Editing a minibinder against a DUF600 domain-containing protein

The target, a DUF600 domain-containing protein from Eubacteriales, or possibly one domain of it: MYNITQEMKNKIQEMDEKIFKQWDYLKKAIPRIIHWSKKNNCKIYNIECVAQFGMSVDIYIFYKTDKELNIYKESNIIDLTKEAVMNILTEIGYVEEFNDKVRFSFDSDENVQRKYLGNYGLRLHDD

The starting binder, 88 residues long: MSKIIEELSENPKKFNKAADELVEMLEKTGKSFEELIEILEKEGVSERYIERLKEEKEKDPKNGFGNGIRKYLILDGFILLAEILEKL

The predicted pose of the binder on its target:
């Protein structure tokens, strides 16, 4: 059983409230990111966002197939997608309130199915 | 406690490993999702954290609960979950 003082509990609660606020922003951003991707013919199959205690964000973008992923990596679509995400985070107020520290990862659902048996959480932890 | 928070904040990979171990331990309990949620509520785990776990379970009935723990870096929830598992 952990022995937690009231002062420590207040600090933990303070940090957790900031993380929850980050999650609230990300939850608003995701539909807009997906909409942009459909409109620009680079449809995102799945997107996962992980807020970190340092207030940075890891954004994982998954295309349906390895083929799509490879085509997009060989074109400017990856850069355009990163730019679109940052524009959306700026428009909704996230960047102003927190920062612009975002790390992107691009993968495919086929790879998640093949290597992680469909478990996206394990993929996120395998960087 | 402050030291633990600093270490986890500065080393995301250590937090990821701890979260994976916690999920593995929860799965070994054999308790249902509903049973685990009731325990978390009884122990005073944040309602907002529980809501996030429920959302993830709905999205992915097989993996969502564990993935919620892996995704949502909430110190209060993580510490209380580890404490609860020691009682189970």
């Amino acid at each position: 059983m952990y022995n937690i003082t009231q002062e420590m509990k207040n600090k933990i609660q303070e940090m957790d409230e900031k993380i929850f606020k980050q999650w609230d922003y990300l939850k608003k951003a995701i539909p807009r990111i997906i909409h942009w991707s459909k409109k620009n013919n680079c449809k995102i199959y799945n997107i996962e966002c992980v807020a970190q205690f340092g207030m940075s964000v890891d954004i994982y973008i998954f295309y349906k197939t390895d083929k799509e992923l490879n085509i997009y990596k060989e074109s400017n679509i990856i850069d355009l997608t990163k730019e679109a995400v940052m524009n959306i985070l700026t428009e909704i107020g996230y960047v102003e309130e927190f920062n612009d520290k975002v790390r992107f990862s691009f993968d495919s659902d086929e790879n998640v199915q093949r290597k992680y048996l469909g478990n996206y959480g394990l993929r996120l932890h395998d960087d | 406690m402050s030291k633990i928070i600093e270490e986890l904040s500065e080393n995301p990979k250590k937090f990821n490993k701890a979260a994976d171990e916690l999920v593995e331990m929860l799965e070994k309990t054999g308790k249902s999702f509903e049973e685990l949620i009731e325990i978390l509520e009884k122990e005073g785990v944040s309602e907002r954290y529980i809501e996030r776990l429920k959302e993830e379970k709905e999205k992915d009935p097989k993996n969502g609960f564990g993935n919620g723990i892996r995704k949502y870096l909430i110190l209060d929830g993580f510490i209380l979950l580890a404490e609860i598992l020691e009682k189970l």

The site combines several surfaces. A target helix presents the nonpolar I12, M15, I19, F20 and W23 alongside the acidic D16 and D24. The target also offers E48 on a strand, F53 on a loop, its N-terminal residues, and a patch from N119 to H125. The binder meets these largely through its fifth and sixth helices and the loop between them.

All structures and binding outcomes here are computer predictions, and none has been measured. Each step edits the working design, the best binder so far, and is judged against it.

Step 1 pairs R70L with L75N and is predicted to impair binding severely. Binder R70 lies against target G121, L122 and H125, while binder L75 covers target M15 and F53. The variant cannot be placed reliably on the target. Leucine shortens the reach of position 70 and asparagine puts a polar group against a nonpolar surface, so either could be responsible.

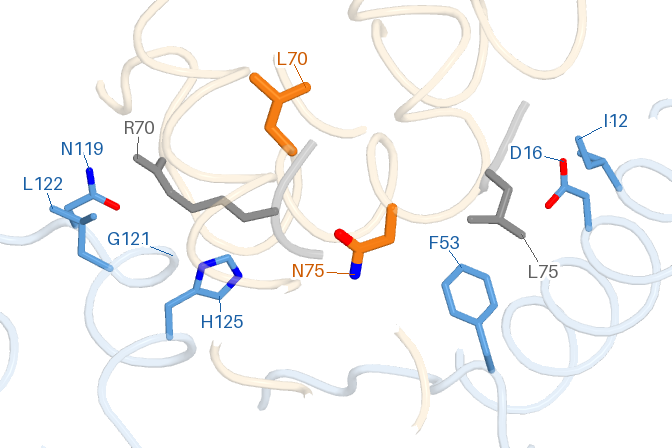
R70L and L75N near target D16, F53 and H125, with old side chains in gray, new ones in orange and target residues in blue. In every panel, a dashed line is a polar contact in that particular model; the discussion ignores those that don't recur across predictions.

Step 2, L8V with P12L, is expected to hurt. Binder L8 only grazes target F53, and binder P12 only grazes target Q52, yet the variant has no dependable bound position. Such light contacts explain little. The edits may instead disturb the binder's first two helices, since valine suits a helix less well than leucine.

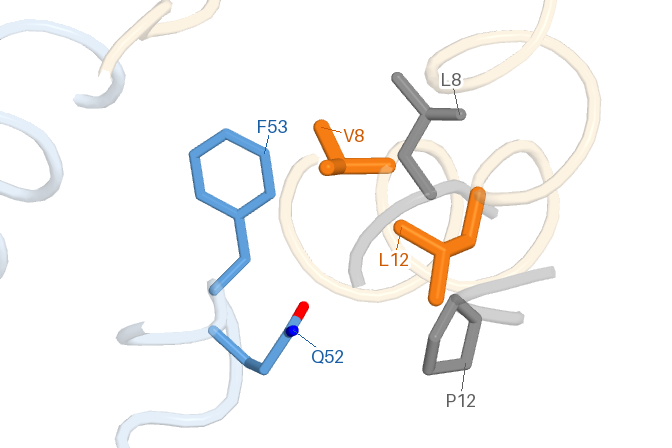
L8V and P12L beside target Q52 and F53.

Step 3 combines D20P, R70N and K87R, and the calculation disfavors it. Binder D20 and R70 both touch and hydrogen-bond to target H125, whereas binder K87 has no lasting partner. How the variant sits is uncertain. Proline could distort the second helix just as asparagine shortens the other side chain meeting that histidine.

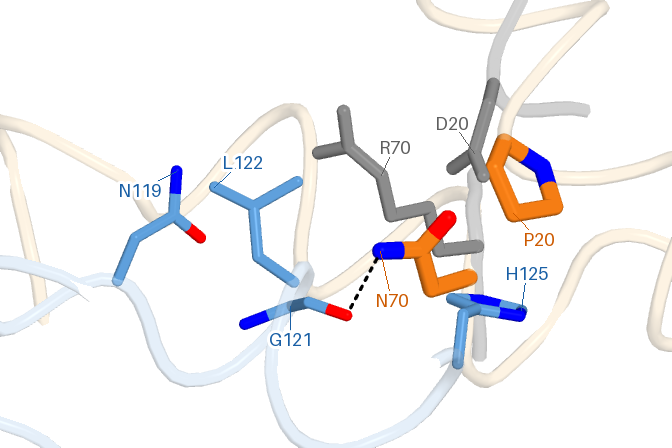
D20P and R70N with target G121, L122 and H125.

In step 4, F15V and R70F are strongly disfavored. Binder F15 rests on target F53, and binder R70 runs along the patch around target H125. No trustworthy complex emerges after the edits. Valine may be too short at the first site, and a rigid ring may be a poor substitute for flexible, charged arginine at the second.

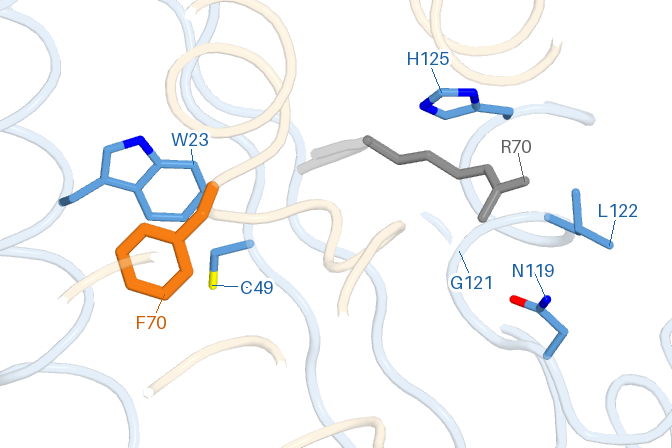
R70F near target N119, G121, L122 and H125.

Step 5 makes R70Q and L75Q, which are expected to hurt a great deal. As in step 1, the binder's placement becomes unclear. Glutamine is longer than asparagine but still polar, so at binder position 75 it probably suits target M15 and F53 no better. The simultaneous loss of arginine prevents a firm attribution.

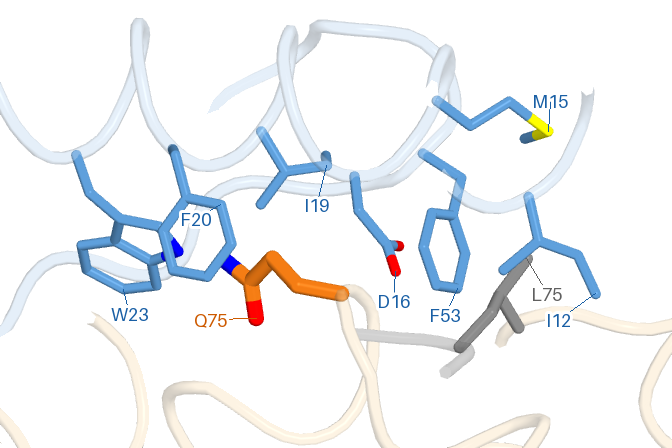
L75Q among target I12, M15, D16 and F53.

With L8E and E83L, step 6 is predicted to impair binding sharply. Binder L8 and E83 merely brush target F53 and Y2, respectively, and the variant gives no reliable contacts to compare. A charge beside the target's F53 ring could be costly, but the contacts do not account for so large an effect.

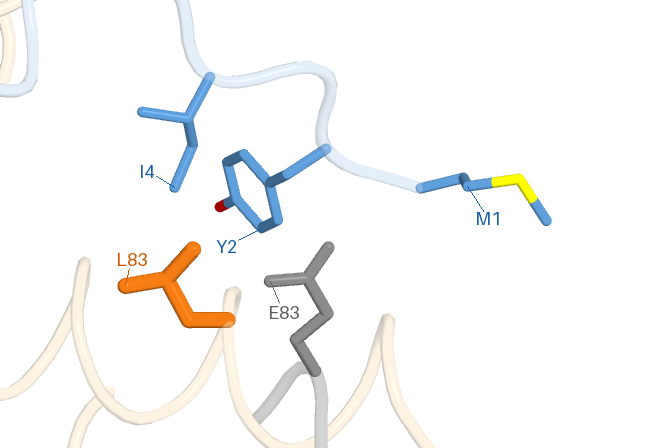
E83L beside target M1, Y2 and I4.

Step 7 introduces F15R and A82K and is predicted to improve binding greatly. Binder R15 still rests on target F53, while binder K82 has no regular contact where alanine skimmed target Y2. Nearby, binder L8 settles onto target F53, binder P12 meets target Q52, and the backbones of binder S9 and target G54 form a hydrogen bond. Salt bridges to target D24 and K27 are lost. Arginine can lay its charged group over an aromatic ring, which may help seat this side of the binder, though neither edit is tested alone. Both enter the working design.

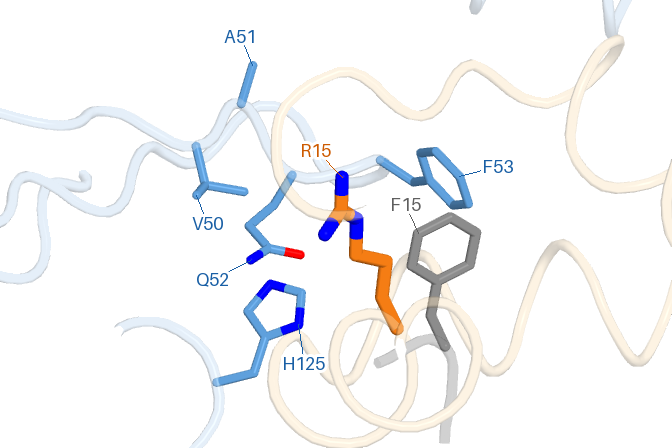
F15R with target Q52, F53 and H125.

Step 8, N67K with Y72F, is heavily disfavored by the calculation. Binder N67 hydrogen-bonds to target N119 and sits against target G121, while binder Y72 leans on target W23. The variant finds no convincing fit. Lysine may be too long for the close polar contact, although loss of the tyrosine hydroxyl could also matter.

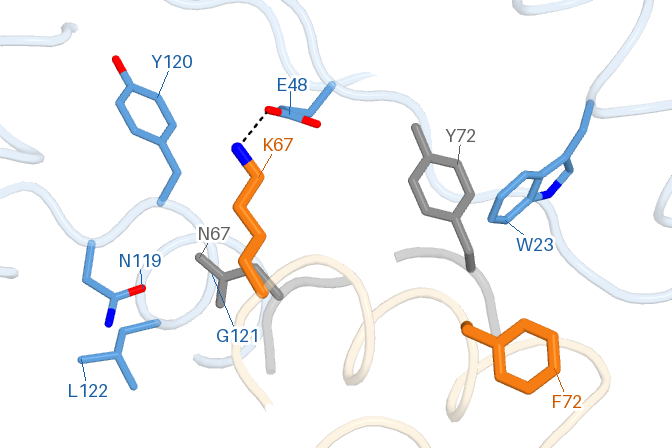
N67K and Y72F near target W23, N119 and G121.

The edits of step 9, L8T and R52A, are expected to hurt. Binder T8 loses leucine's contact with target F53, and the neighboring contacts with target Q52 and G54 go too. Alanine removes a positive charge near target K27, and binder E55 regains its salt bridge to that lysine. This relief appears too small to offset the looser fit around the target's F53 loop.

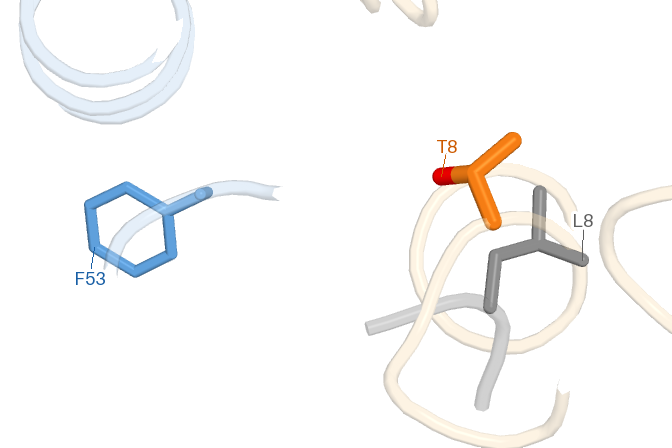
L8T next to target F53.

Step 10 brings Y49F, L75I and I79E, and the calculation favors it. Binder I75 keeps leucine's contacts with target M15 and F53 and its backbone hydrogen bond to target D16, and also reaches target I12 and I19. Binder F49 keeps target F20 but leaves target W23, and binder E79 gives up target Y2 and I12. Since the other edits shed contacts, a better fit of the branched isoleucine is a plausible but unproven source of the gain. All three are carried forward.

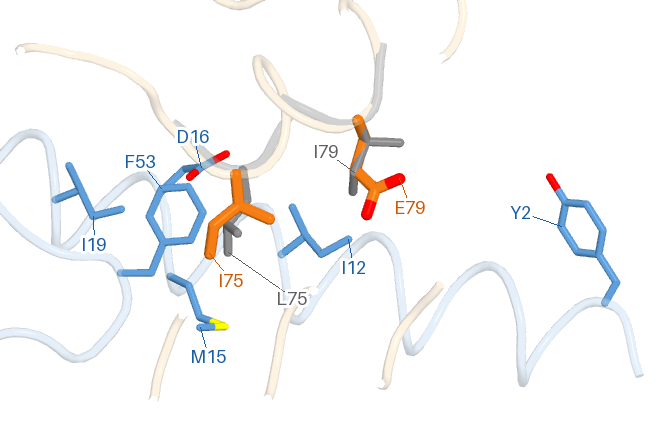
L75I and I79E with target Y2, I12, M15, I19 and F53.

In step 11, R15K and R70N are predicted to impair binding badly. Binder R15 lies on target F53 and binder R70 on target G121 and H125, and without them the arrangement is unresolved. Lysine retains the charge but lacks arginine's flat end group. R70N also appears in the disfavored step 3, so this says little about lysine itself.

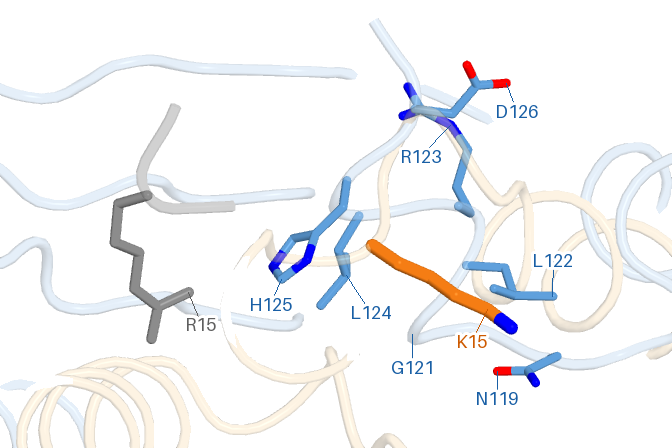
R15K near target L122, L124 and H125.

Step 12 applies R48M and K71L, a pair expected to hurt greatly. Binder R48 forms a salt bridge with target D24 while lying on target F20, and binder K71 pairs with target E48 while touching target W23 and L124. The variant has no well-defined position. Both replacements are nonpolar, which probably leaves the target's acids without partners.

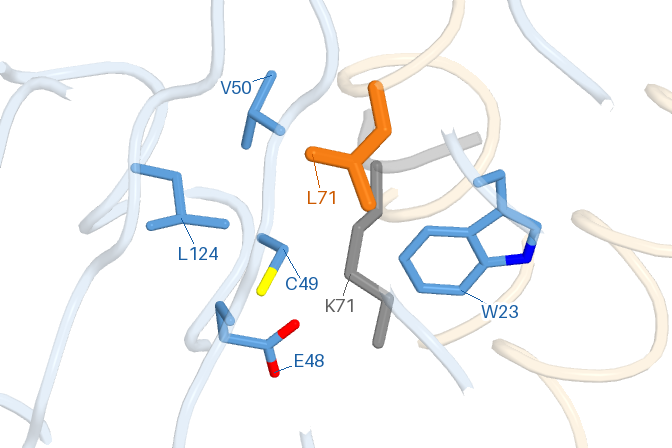
K71L beside target W23, E48 and L124.

For step 13 the edits are P12Q and R70M, and the calculation strongly disfavors them. Binder P12 touches target Q52 and binder R70 touches target G121 and H125, but the new contacts cannot be read with confidence. Methionine is long and flexible, so length alone may not suffice at position 70, though replacing the proline could contribute.

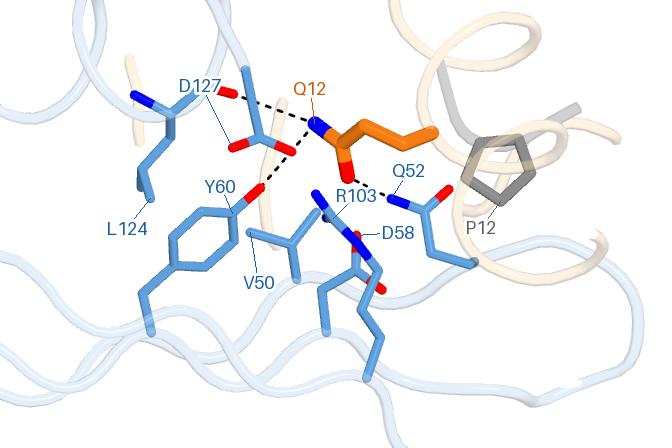
P12Q with target V50, Q52 and Y60.

Step 14, S2E with E79I, is expected to help. Binder E2 lies against target M8, as serine did. Binder position 79 returns to its starting isoleucine and, unlike the glutamate, touches target I4. Binder M1 also gains target I4, and binder E83 gains target Y2. A nonpolar residue at 79 seems to suit the target's N-terminus, suggesting that step 10 gained despite I79E. The working design takes both edits.

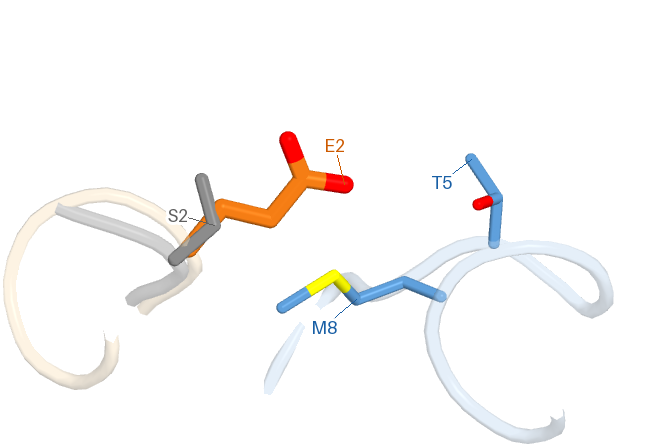
S2E beside target T5 and M8.

Step 15 joins K71L to I79V and is predicted to impair binding severely. Leucine cannot form binder K71's salt bridge with target E48, and valine has less reach toward target I4. No credible complex results. With K71L common to this step and step 12, the missing charge is the likelier cause.

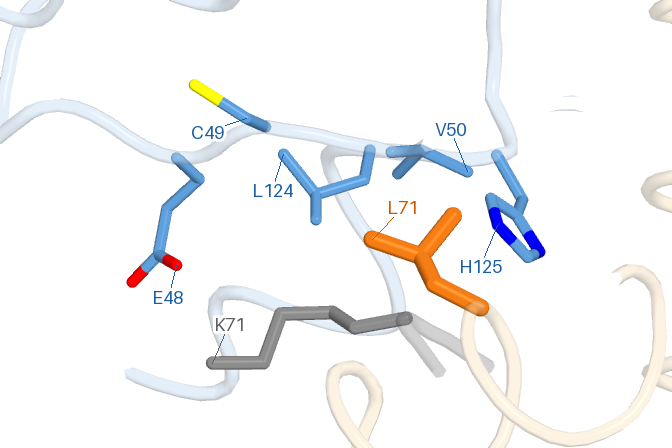
K71L near target E48, V50 and L124.

In step 16, R15F and R52F are expected to hurt substantially. Back as phenylalanine, binder position 15 no longer holds target F53, and binder N16 loses its hydrogen bond to target Q52. Binder F52 rests on target W23 just as arginine did. Together with step 7, this points to a preference for arginine at 15, even opposite an aromatic partner.

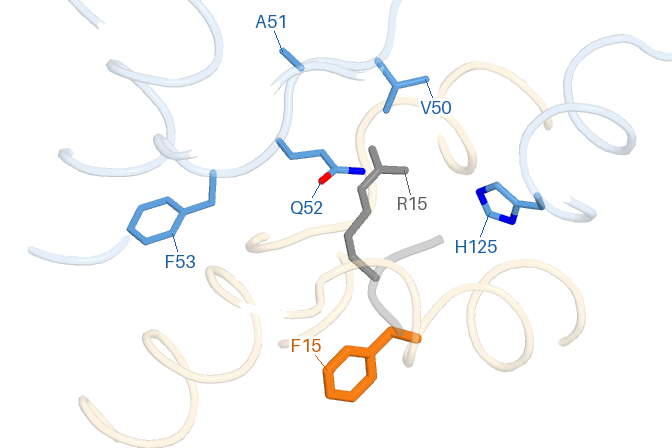
R15F with target Q52, F53 and H125.

Step 17 makes L8N and I75G, which the calculation disfavors by a wide margin. Binder N8 leaves target F53. Binder G75 only skims that ring, where isoleucine covered it along with target I12 and M15. The binder shifts, and its first helix loses contacts with target I4 and M8. Stripping nonpolar bulk from both positions probably removes a central anchor.

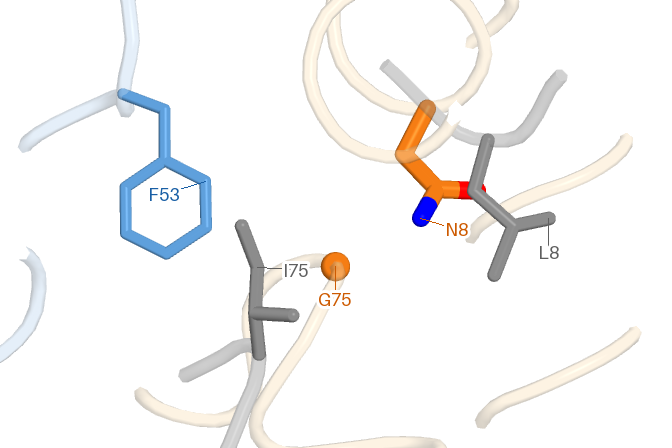
L8N and I75G around target F53.

Step 18 combines R52F, L73G and E83F and is predicted to impair binding greatly. Binder F52 keeps target W23 and adds target K27, and binder F83 trades target Y2 for target M1 and I4. Binder G73, however, retains only a glancing contact with target F53, on which leucine rested. The added rings apparently cannot make up for that gap, or for the flexibility glycine gives the binder's loop.

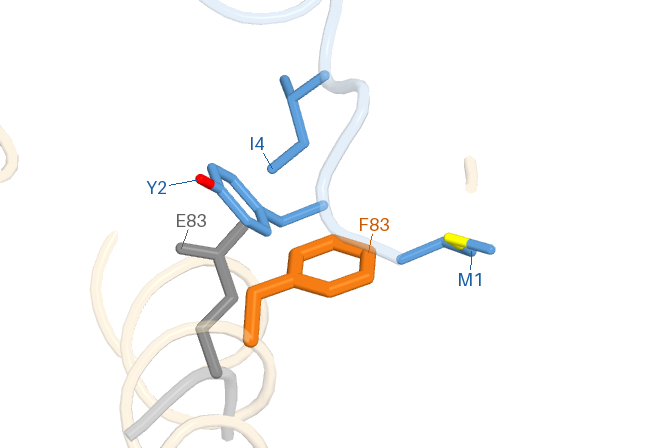
E83F beside target M1, Y2 and I4.

The best design overall comes from step 14. It differs from the start by S2E, F15R, Y49F, L75I and A82K, has a confidently modelled interface, and is predicted to bind far better.

Its sequence: MEKIIEELSENPKKRNKAADELVEMLEKTGKSFEELIEILEKEGVSERFIERLKEEKEKDPKNGFGNGIRKYLIIDGFILLKEILEKL

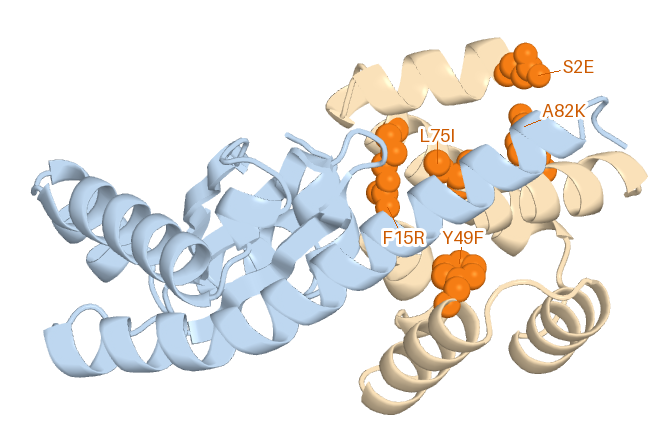
The whole final complex, with the target in pale blue, the binder in pale orange and side chains that differ from the start as orange spheres.

The predictions favor a binder that surrounds target F53 and fills the nonpolar surface beside it. Because edits always come in groups, the role of each position remains an inference. On the binder, the favored set is leucine at 8 and 73, arginine at 15, and isoleucine at 75, which also reaches target I12 and M15. The backbone of binder residues 75 and 76 hydrogen-bonds to target D16, and isoleucine at binder 79 extends the nonpolar contact to target I4.

Around this center, the calculation favors matched polar partners: binder K71 for target E48, binder R48 for target D24, binder N67 for target N119, and binder D20 and R70 for target H125. Every variant that replaces binder R70 is disfavored. The predictions also argue against exchanging salt-bridging residues for nonpolar ones, putting proline within the second helix, and making binder positions 8, 73 or 75 smaller or more polar.